# Mutations in a minibinder designed against septicolysin

Target, septicolysin: MRLAEALILRADLDKSITDLKNRIVNNSLVQDGTKPAEDPERLFTELYAKIQELEDLIVRINSTNLAVKTDSGLSITSAIAKRDSLEKLHRILDAVSSHANTTVNRYSKTEILNVATVDIVALRKKIDKLAKERREIDVQIQAANWTNELV

Starting binder: SEEEKEIKDQIKIREKAIKIIKDALNGKDIEYYRNFAEASGVDPDDEESMKEFLEFHENGLKGAKKKLKEVQ

Backbone model:
């Protein structure tokens, strides 16, 4: 199975587990002298099997992400960490740039101006570079997910 | 052919991914999307990243459908 398929299967298993939980809850308590619509013992057996299947799949996905490399030569795990670091840095620089660029002092009686202590032009340029690098890594991760098989 | 089967399987997977992402952009089944997007190199909480992820799959689907016609 492709790694990309495995990611969808992981989501499907989690959704099935949630469905089983709701069905067990709905069948766990009945009026004395009645039967539940579904046998809770059967539902628990299915739940335990699905939980084990999900656990095994998560281990295989993580093992594949460590073993498979993107076109840049990073493992998928390393590429994801780098992408997340670029996103965090991008958000921080955006906040700094936005705050430093919002200074207006037209109505101060002393005409004391607020001034940026950072180079806003340089920050904007760095922000654009980070966005480009993040998009390039995203494409590489997504391509690696489609071209590699789950181990 | 084995190649044709693999392209059809890719089309099916891409169509499912597109539906998951579109539903999440409309506020539907967000937890399902988050589980799908985990470790995919996509920020599940950023709408722009979600739209880029959708475009990635839509472009891949278009390319896969074109390639299928070439091998049939």
């Amino acid at each position: 199975m492709r790694l990309a398929e495995a990611l969808i299967l992981r989501a499907d298993l989690d959704k099935s587990i949630t469905d089983l939980k709701n069905r067990i809850v709905n069948n766990s308590l009945v009026q004395d002298g009645t039967k539940p619509a579904e046998d809770p013992e059967r539902l628990f057996t299915e739940l335990y099997a699905k939980i084990q299947e999900l656990e095994d799949l998560i281990v295989r996905i993580n093992s594949t992400n460590l073993a498979v490399k993107t076109d840049s030569g990073l493992s998928i795990t390393s590429a994801i960490a780098k992408r997340d670091s670029l996103e965090k840095l991008h958000r921080i620089l955006d906040a700094v740039s936005s705050h430093a660029n919002t200074t207006v002092n037209r109505y101060s009686k002393t005409e004391i101006l607020n001034v940026a202590t950072v180079d806003i032009v340089a920050l904007r340029k760095k922000i654009d570079k980070l966005a480009k690098e993040r998009r390039e890594i995203d494409v590489q991760i997504q391509a690696a997910n489609w071209t590699n098989e789950l181990v | 052919s084995e190649e044709e089967k693999e392209i059809k399987d890719q089309i099916k997977i891409r169509e499912k991914a597109i539906k998951i992402i579109k539903d999440a952009l409309n506020g539907k089944d967000i937890e399902y999307y988050r589980n799908f997007a985990e470790a995919s190199g996509v920020d599940p909480d950023d709408e722009e990243s979600m739209k880029e992820f959708l475009e990635f799959h839509e472009n891949g689907l278009k390319g896969a459908k074109k390639k299928l016609k070439e091998v049939q």

Every structure and binding effect described here was predicted by computation, not measured.

## 1. p.Lys16Arg

Relative to the starting design, p.Lys16Arg weakened the predicted association and was dropped. In binder helix 1, Lys16 had lain against target Ile8 and formed a salt bridge with target Asp12. Arginine kept the charge, but the complex could not be modelled reliably, suggesting that its broader guanidinium group fitted poorly.

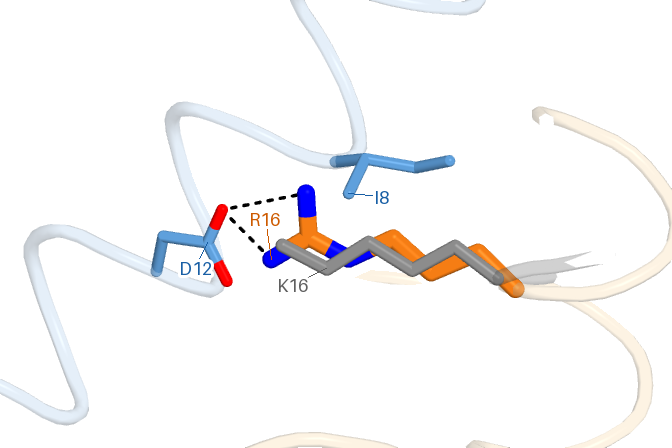
Binder p.Lys16Arg beside target Ile8 and Asp12, with the old side chain gray, the new one orange and target residues blue. Each close-up shows one of several predicted models, with close polar atoms joined by dashes; some don't hold up in repeat predictions, and the text doesn't count them.

## 2. p.Phe53Met and p.His57Lys

Together, p.Phe53Met and p.His57Lys seemed to hurt predicted binding, and neither was kept. In binder helix 3, Phe53 had rested on target Gln142, and His57 on target Trp146. No dependable binding geometry emerged, perhaps because flexible chains substituted poorly for flat rings.

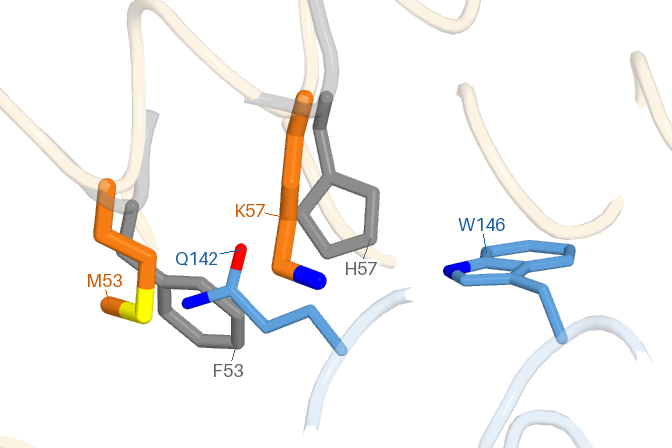
Binder p.Phe53Met and p.His57Lys, overlaid on the earlier pose, with target Gln142 and Trp146.

## 3. p.Glu38Gln

Against the working design, p.Glu38Gln lost on predicted binding and was discarded. Binder loop residue Glu38 had contacted target Arg10, with a backbone hydrogen bond between them. Glutamine left the binder's placement uncertain. Since it is similar in size but neutral, attraction to the positive arginine may have mattered.

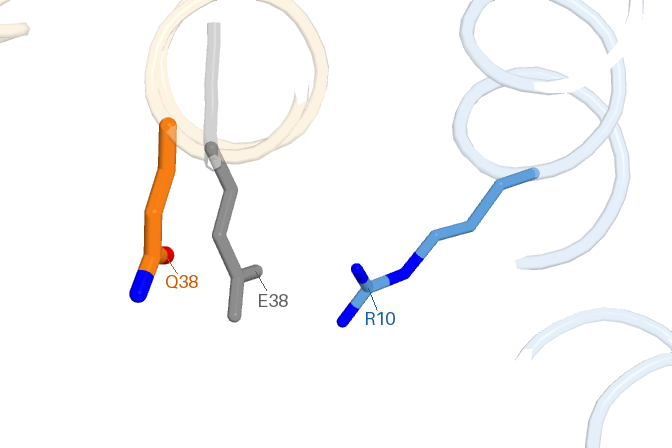
Binder p.Glu38Gln beside target Arg10.

## 4. p.Gln10Glu and p.Arg14Lys

When p.Gln10Glu and p.Arg14Lys were made in binder helix 1, predicted binding went up, and both entered the working design. Gln10 and Arg14 had leaned on target Trp146; Lys14 still did, whereas Glu10 only grazed it and target Arg2. Binder Tyr32 gained packing with target Asp12, and binder Ala39 with target Arg10. A backbone hydrogen bond joined binder Ser40 to target Gln142, while those from binder Asn35 and Glu38 to target Arg10 disappeared. A negative charge near Arg2 may have helped, but the mutations were not separated here.

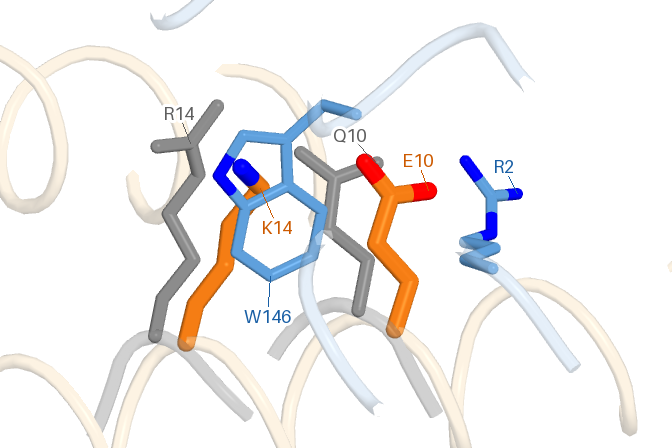
Binder p.Gln10Glu and p.Arg14Lys with target Arg2 and Trp146.

## 5. p.Ser40Tyr

The p.Ser40Tyr variant's predicted engagement faded sharply, so serine stayed. In the binder loop, Ser40 had made backbone hydrogen bonds with target Gln142 and Asn145. Tyrosine yielded no credible complex, possibly because its large ring could not fit where the loop approached the target.

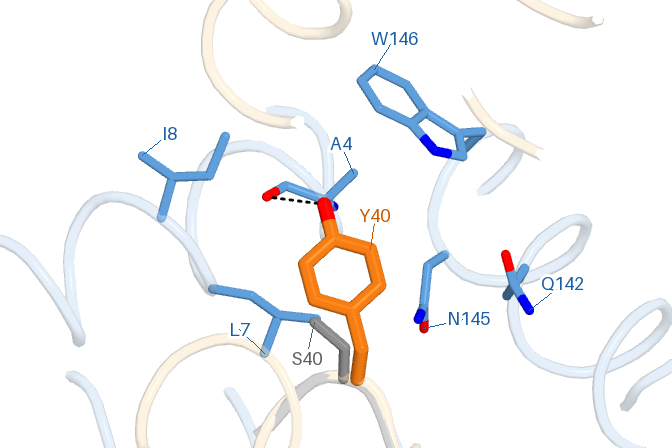
Binder p.Ser40Tyr among target Leu7, Ile8, Gln142, Asn145 and Trp146.

## 6. p.Tyr32Lys and p.Phe56Ser

Combining p.Tyr32Lys and p.Phe56Ser appeared to hurt predicted binding severely, and both were rejected. In binder helix 2, Tyr32 had covered target Ala11, Asp12 and Lys15 and hydrogen-bonded to Asp12. Binder Phe56 had lain against target Gln142 and Trp146. The variant could not be placed with confidence, plausibly because both patches lost an aromatic ring.

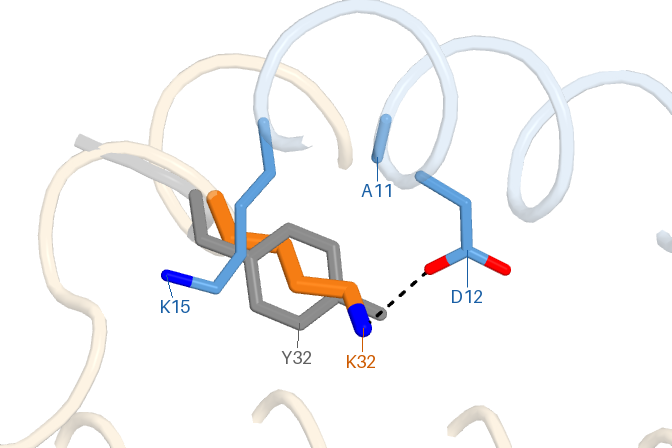
Binder p.Tyr32Lys with target Ala11, Asp12 and Lys15.

## 7. p.Ala39Met and p.Gly41Tyr

Against the working design, p.Ala39Met with p.Gly41Tyr lost heavily on predicted binding and was set aside. Binder Ala39 had touched target Arg10, and binder Gly41 had made a backbone hydrogen bond to target Arg83. The new arrangement was unresolved. Added bulk, or the loss of glycine's backbone freedom, may have distorted the loop.

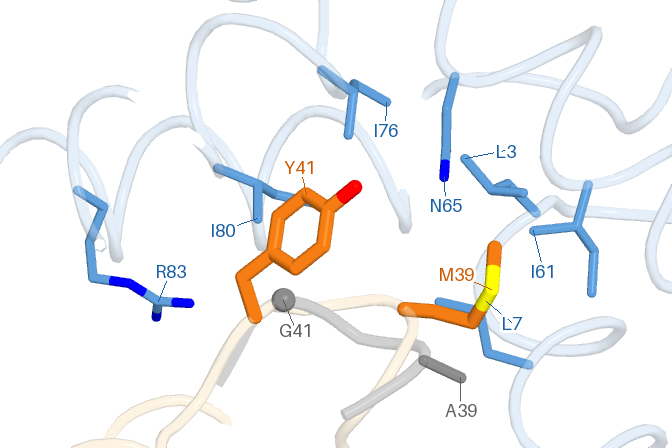
Binder p.Ala39Met and p.Gly41Tyr, overlaid on the earlier pose, near target Leu7, Asn65, Ile80 and Arg83.

## 8. p.Ala39Asn and p.His57Leu

With p.Ala39Asn and p.His57Leu, predicted binding stayed about level, and the working design was unchanged. Binder Asn39 traded alanine's packing on target Arg10 for glancing contact with target Arg10, Asn62, Asn65 and Ile80. Binder Leu57 still met target Trp146 but lacked histidine's hydrogen bond to it. That tryptophan gained binder Ala17 as a partner and lost binder Phe56, while binder Asn35 and Glu38 regained their backbone bonds to Arg10. These changes may have cancelled out.

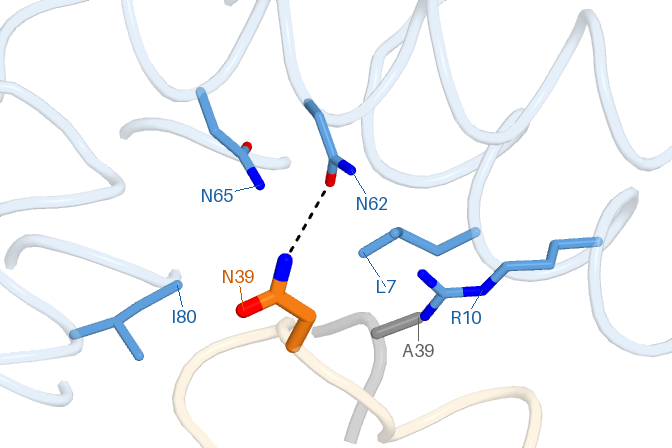
Binder p.Ala39Asn with target Leu7, Arg10, Asn62, Asn65 and Ile80.

## 9. p.Phe36His and p.Ser40Asn

Predicted engagement fell steeply in the variant carrying p.Phe36His and p.Ser40Asn, which was not retained. Phe36 in binder helix 2 had sat on target Leu7 and Ile8, and binder Ser40 had made backbone bonds with target Gln142 and Asn145. No trustworthy pose remained. Polar histidine may have suited the hydrophobic patch poorly, or asparagine may have crowded the loop.

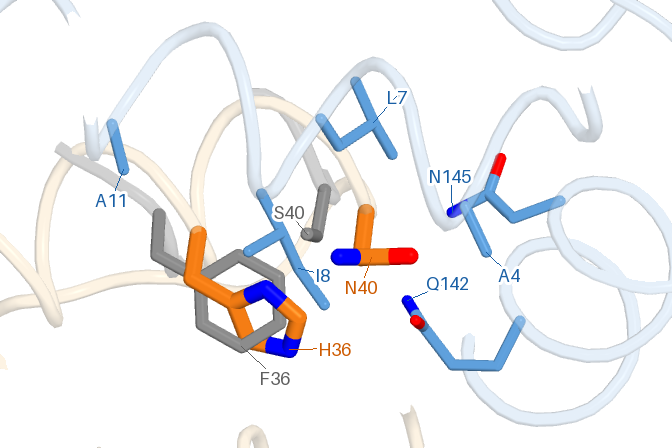
Binder p.Phe36His and p.Ser40Asn, overlaid on the earlier pose, with target Leu7, Ile8, Gln142 and Asn145.

## 10. p.Val42Asp

Relative to the working design, p.Val42Asp greatly weakened the predicted association and was dropped. Binder Val42 had only brushed target Arg83 and Gln142, so its contacts did not explain why the variant lacked a reliable pose. A charge replacing a hydrophobic side chain may have unsettled the loop itself.

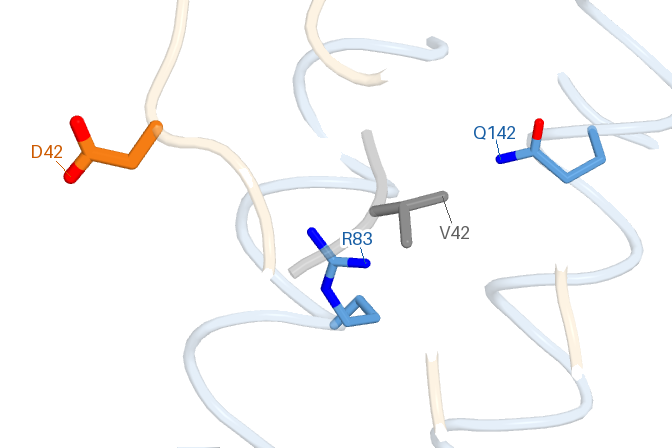
Binder p.Val42Asp, overlaid on the earlier pose, with target Arg83 and Gln142.

## 11. p.His57Asn

The p.His57Asn mutation seemed to help predicted binding and was carried forward. Binder His57 had packed against and hydrogen-bonded to target Trp146, which Asn57 scarcely reached. Backbone hydrogen bonds formed from binder Asn35 and Glu38 to target Arg10, and from binder Gly41 to target Gln142. Binder Ala39 left Arg10, and binder Ser40 lost its bonds to target Gln142 and Asn145. The benefit may therefore have come indirectly, from reseating the loop.

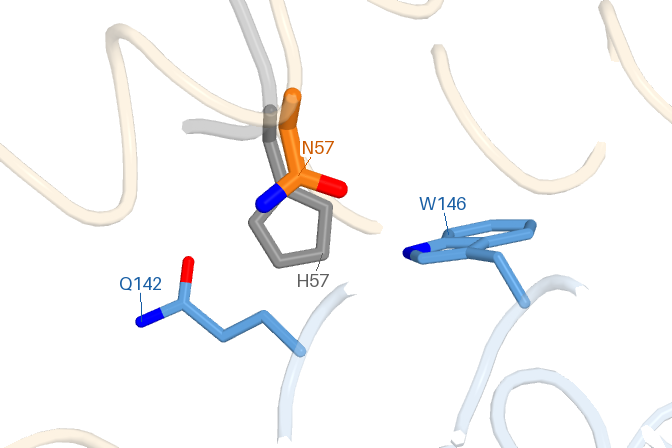
Binder p.His57Asn beside target Gln142 and Trp146.

## 12. p.Tyr32Lys and p.Glu52Lys

Against the working design, p.Tyr32Lys with p.Glu52Lys lost by a wide margin on predicted binding and was discarded. Binder Tyr32 had spanned target Ala11, Asp12 and Lys15, while Glu52 in binder helix 3 had contacted target Arg135. The docking became uncertain. Besides removing tyrosine's ring and its hydrogen bond to Asp12, the mutations may have introduced repulsion from Lys15 and Arg135.

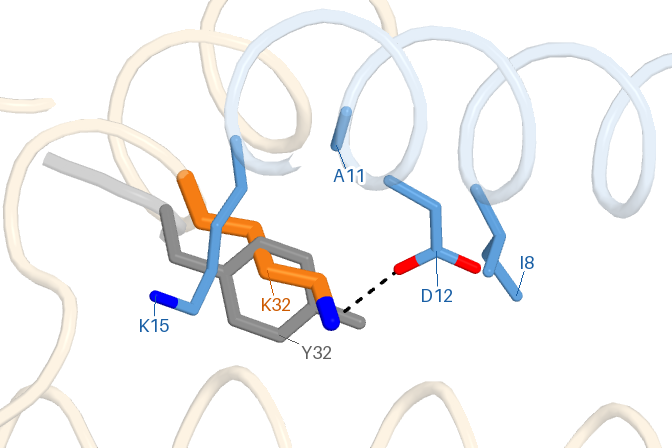
Binder p.Tyr32Lys with target Ile8, Ala11, Asp12 and Lys15.

## 13. p.Tyr32Val and p.Asp43Glu

When p.Tyr32Val and p.Asp43Glu were introduced, predicted binding went far down, and neither was kept. Binder Tyr32 had covered the patch around target Asp12. Binder loop residue Asp43 had formed a salt bridge with target Arg91 while touching the like-charged target Glu87. No convincing complex resulted. Valine was probably too short to replace tyrosine, and the longer glutamate may have upset the balance of charges.

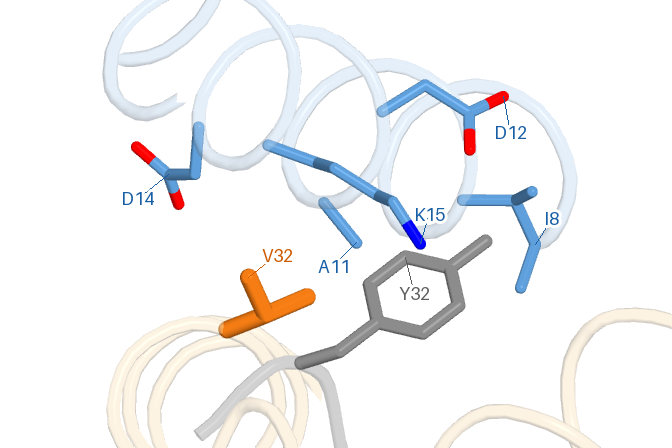
Binder p.Tyr32Val with target Ile8, Ala11, Asp12, Asp14 and Lys15.

## 14. p.Ala39Asn and p.Ser40Met

Predicted engagement faded with p.Ala39Asn and p.Ser40Met, so the working design stood. Both original binder residues had only skimmed the target. Asn39 now hydrogen-bonded to target Asn65, Met40 met target Asn145, and both reached target Leu7. However, binder Gly41 switched its backbone bond from target Gln142 to Arg83, and binder Phe56 lost target Trp146. This displacement may have outweighed the added contacts.

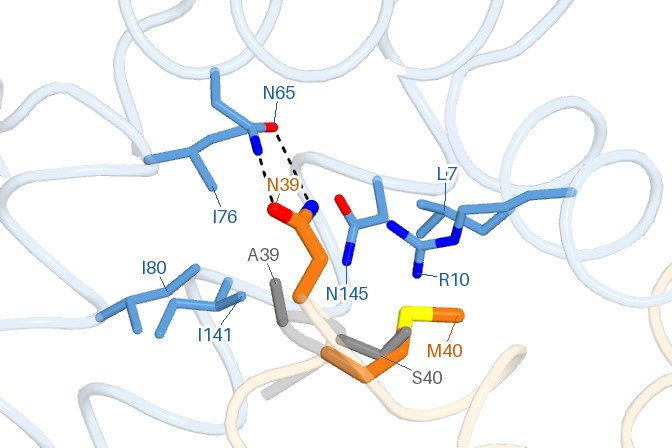
Binder p.Ala39Asn and p.Ser40Met among target Leu7, Arg10, Asn65 and Asn145.

## 15. p.Lys14Arg

Relative to the working design, p.Lys14Arg strengthened the predicted association and was adopted, restoring the starting residue. Binder Arg14 lay against target Trp146, as lysine had, and binder Glu10 now joined it there. The flat guanidinium group may have suited the indole ring better. This hinted that Glu10 had driven the gain in design 4, although the binder had since changed at position 57.

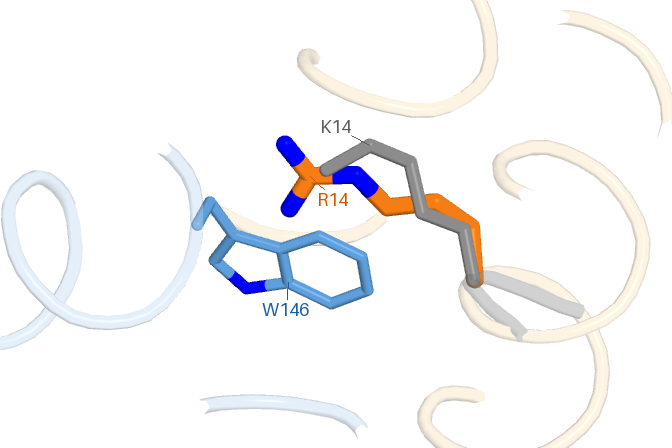
Binder p.Lys14Arg beside target Trp146.

## 16. p.Asp43Gln and p.Phe53Ser

The pairing of p.Asp43Gln and p.Phe53Ser seemed to hurt predicted binding badly and was rejected. Binder Asp43 had paired with target Arg91 beside Glu87, and binder Phe53 had rested on target Gln142. The variant had no well-defined placement. Losing the salt bridge, the ring or both probably outweighed any relief of repulsion from Glu87.

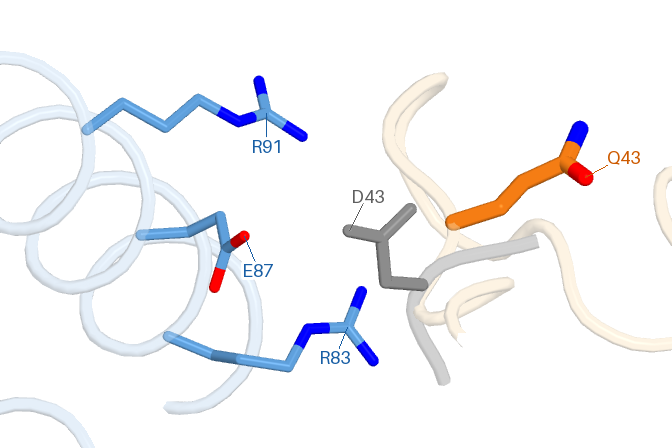
Binder p.Asp43Gln with target Arg83, Glu87 and Arg91.

## 17. p.Arg14Phe and p.Phe56Trp

Against the working design, p.Arg14Phe with p.Phe56Trp lost heavily on predicted binding and was dropped. Binder Phe14 kept the contact with target Trp146. Binder Trp56 retained target Gln142, Ala143 and Trp146 and added Val139. The preserved packing did not explain the loss, although the backbone bond of binder Gly41 again moved from target Gln142 to Arg83.

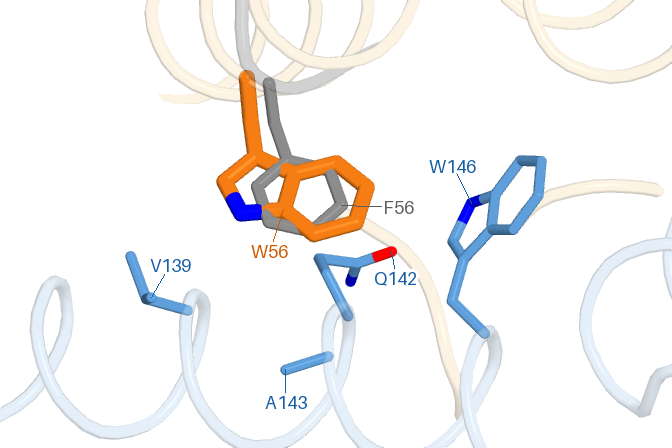
Binder p.Phe56Trp with target Val139, Gln142, Ala143 and Trp146.

## 18. p.Ile13Leu and p.Ala39Ser

With p.Ile13Leu and p.Ala39Ser, predicted binding went up, and both were kept. In binder helix 1, Leu13 contacted target Glu5 and Trp146, as isoleucine had. Binder Ser39 retained alanine's faint contacts with target Ile80, Ile141 and Asn145 and also grazed Leu7, Arg10 and Asn65. Binder Phe56 lost target Trp146. These contacts offered no clear explanation, though leucine's shape or serine's small polar group may have fitted better.

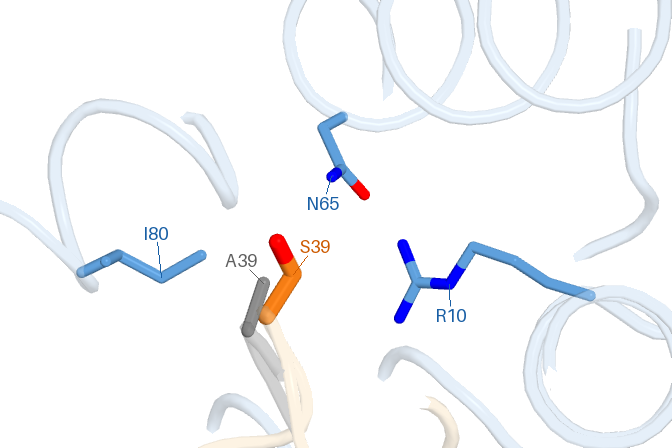
Binder p.Ala39Ser with target Arg10, Asn65 and Ile80.

## What the predictions favored

The best design carried p.Gln10Glu, p.Ile13Leu, p.Ala39Ser and p.His57Asn. It was predicted to bind far better than the start, with a confidently modelled interface.

Final binder: SEEEKEIKDEIKLREKAIKIIKDALNGKDIEYYRNFAESSGVDPDDEESMKEFLEFNENGLKGAKKKLKEVQ

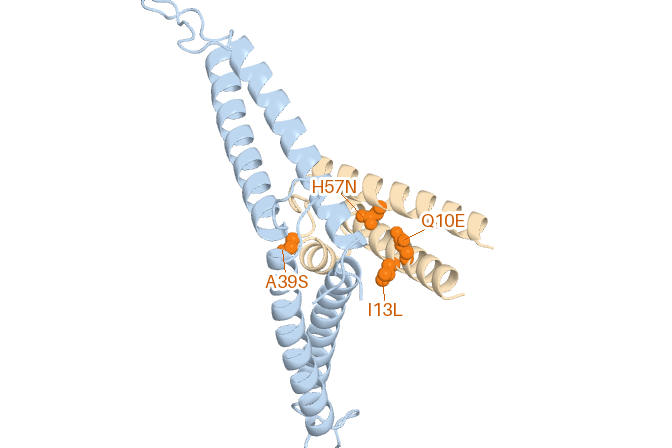
The final complex, with the target pale blue, the binder pale orange and side chains differing from the start as orange spheres.

The predictions favored surrounding target Trp146 with binder Glu10, Leu13 and Arg14, with Glu10 also forming a salt bridge to target Arg2. Asparagine was preferred to histidine at binder position 57. Aromatic binder residues covered the neighboring surfaces: Tyr32 on target Ala11, Asp12 and Lys15, Phe36 on target Leu7 and Ile8, and Phe53 and Phe56 on target Gln142. Every design replacing one of these rings fared worse, although each carried a second mutation.

The favored polar contacts paired binder Lys16 with target Asp12, binder Glu38 with target Arg10, and binder Asp43 with target Arg91. Binder Asp29, Asn35 and Glu52 met target Lys15, Asp14 and Arg134, respectively, but their contributions were not isolated.

In the binder loop, the predictions favored small residues at positions 39 to 41 and valine over aspartate at 42. They argued against crowding this loop, removing the aromatic anchors, neutralizing Glu38 or exchanging Lys16 for arginine, and added contacts alone did not ensure better predicted binding.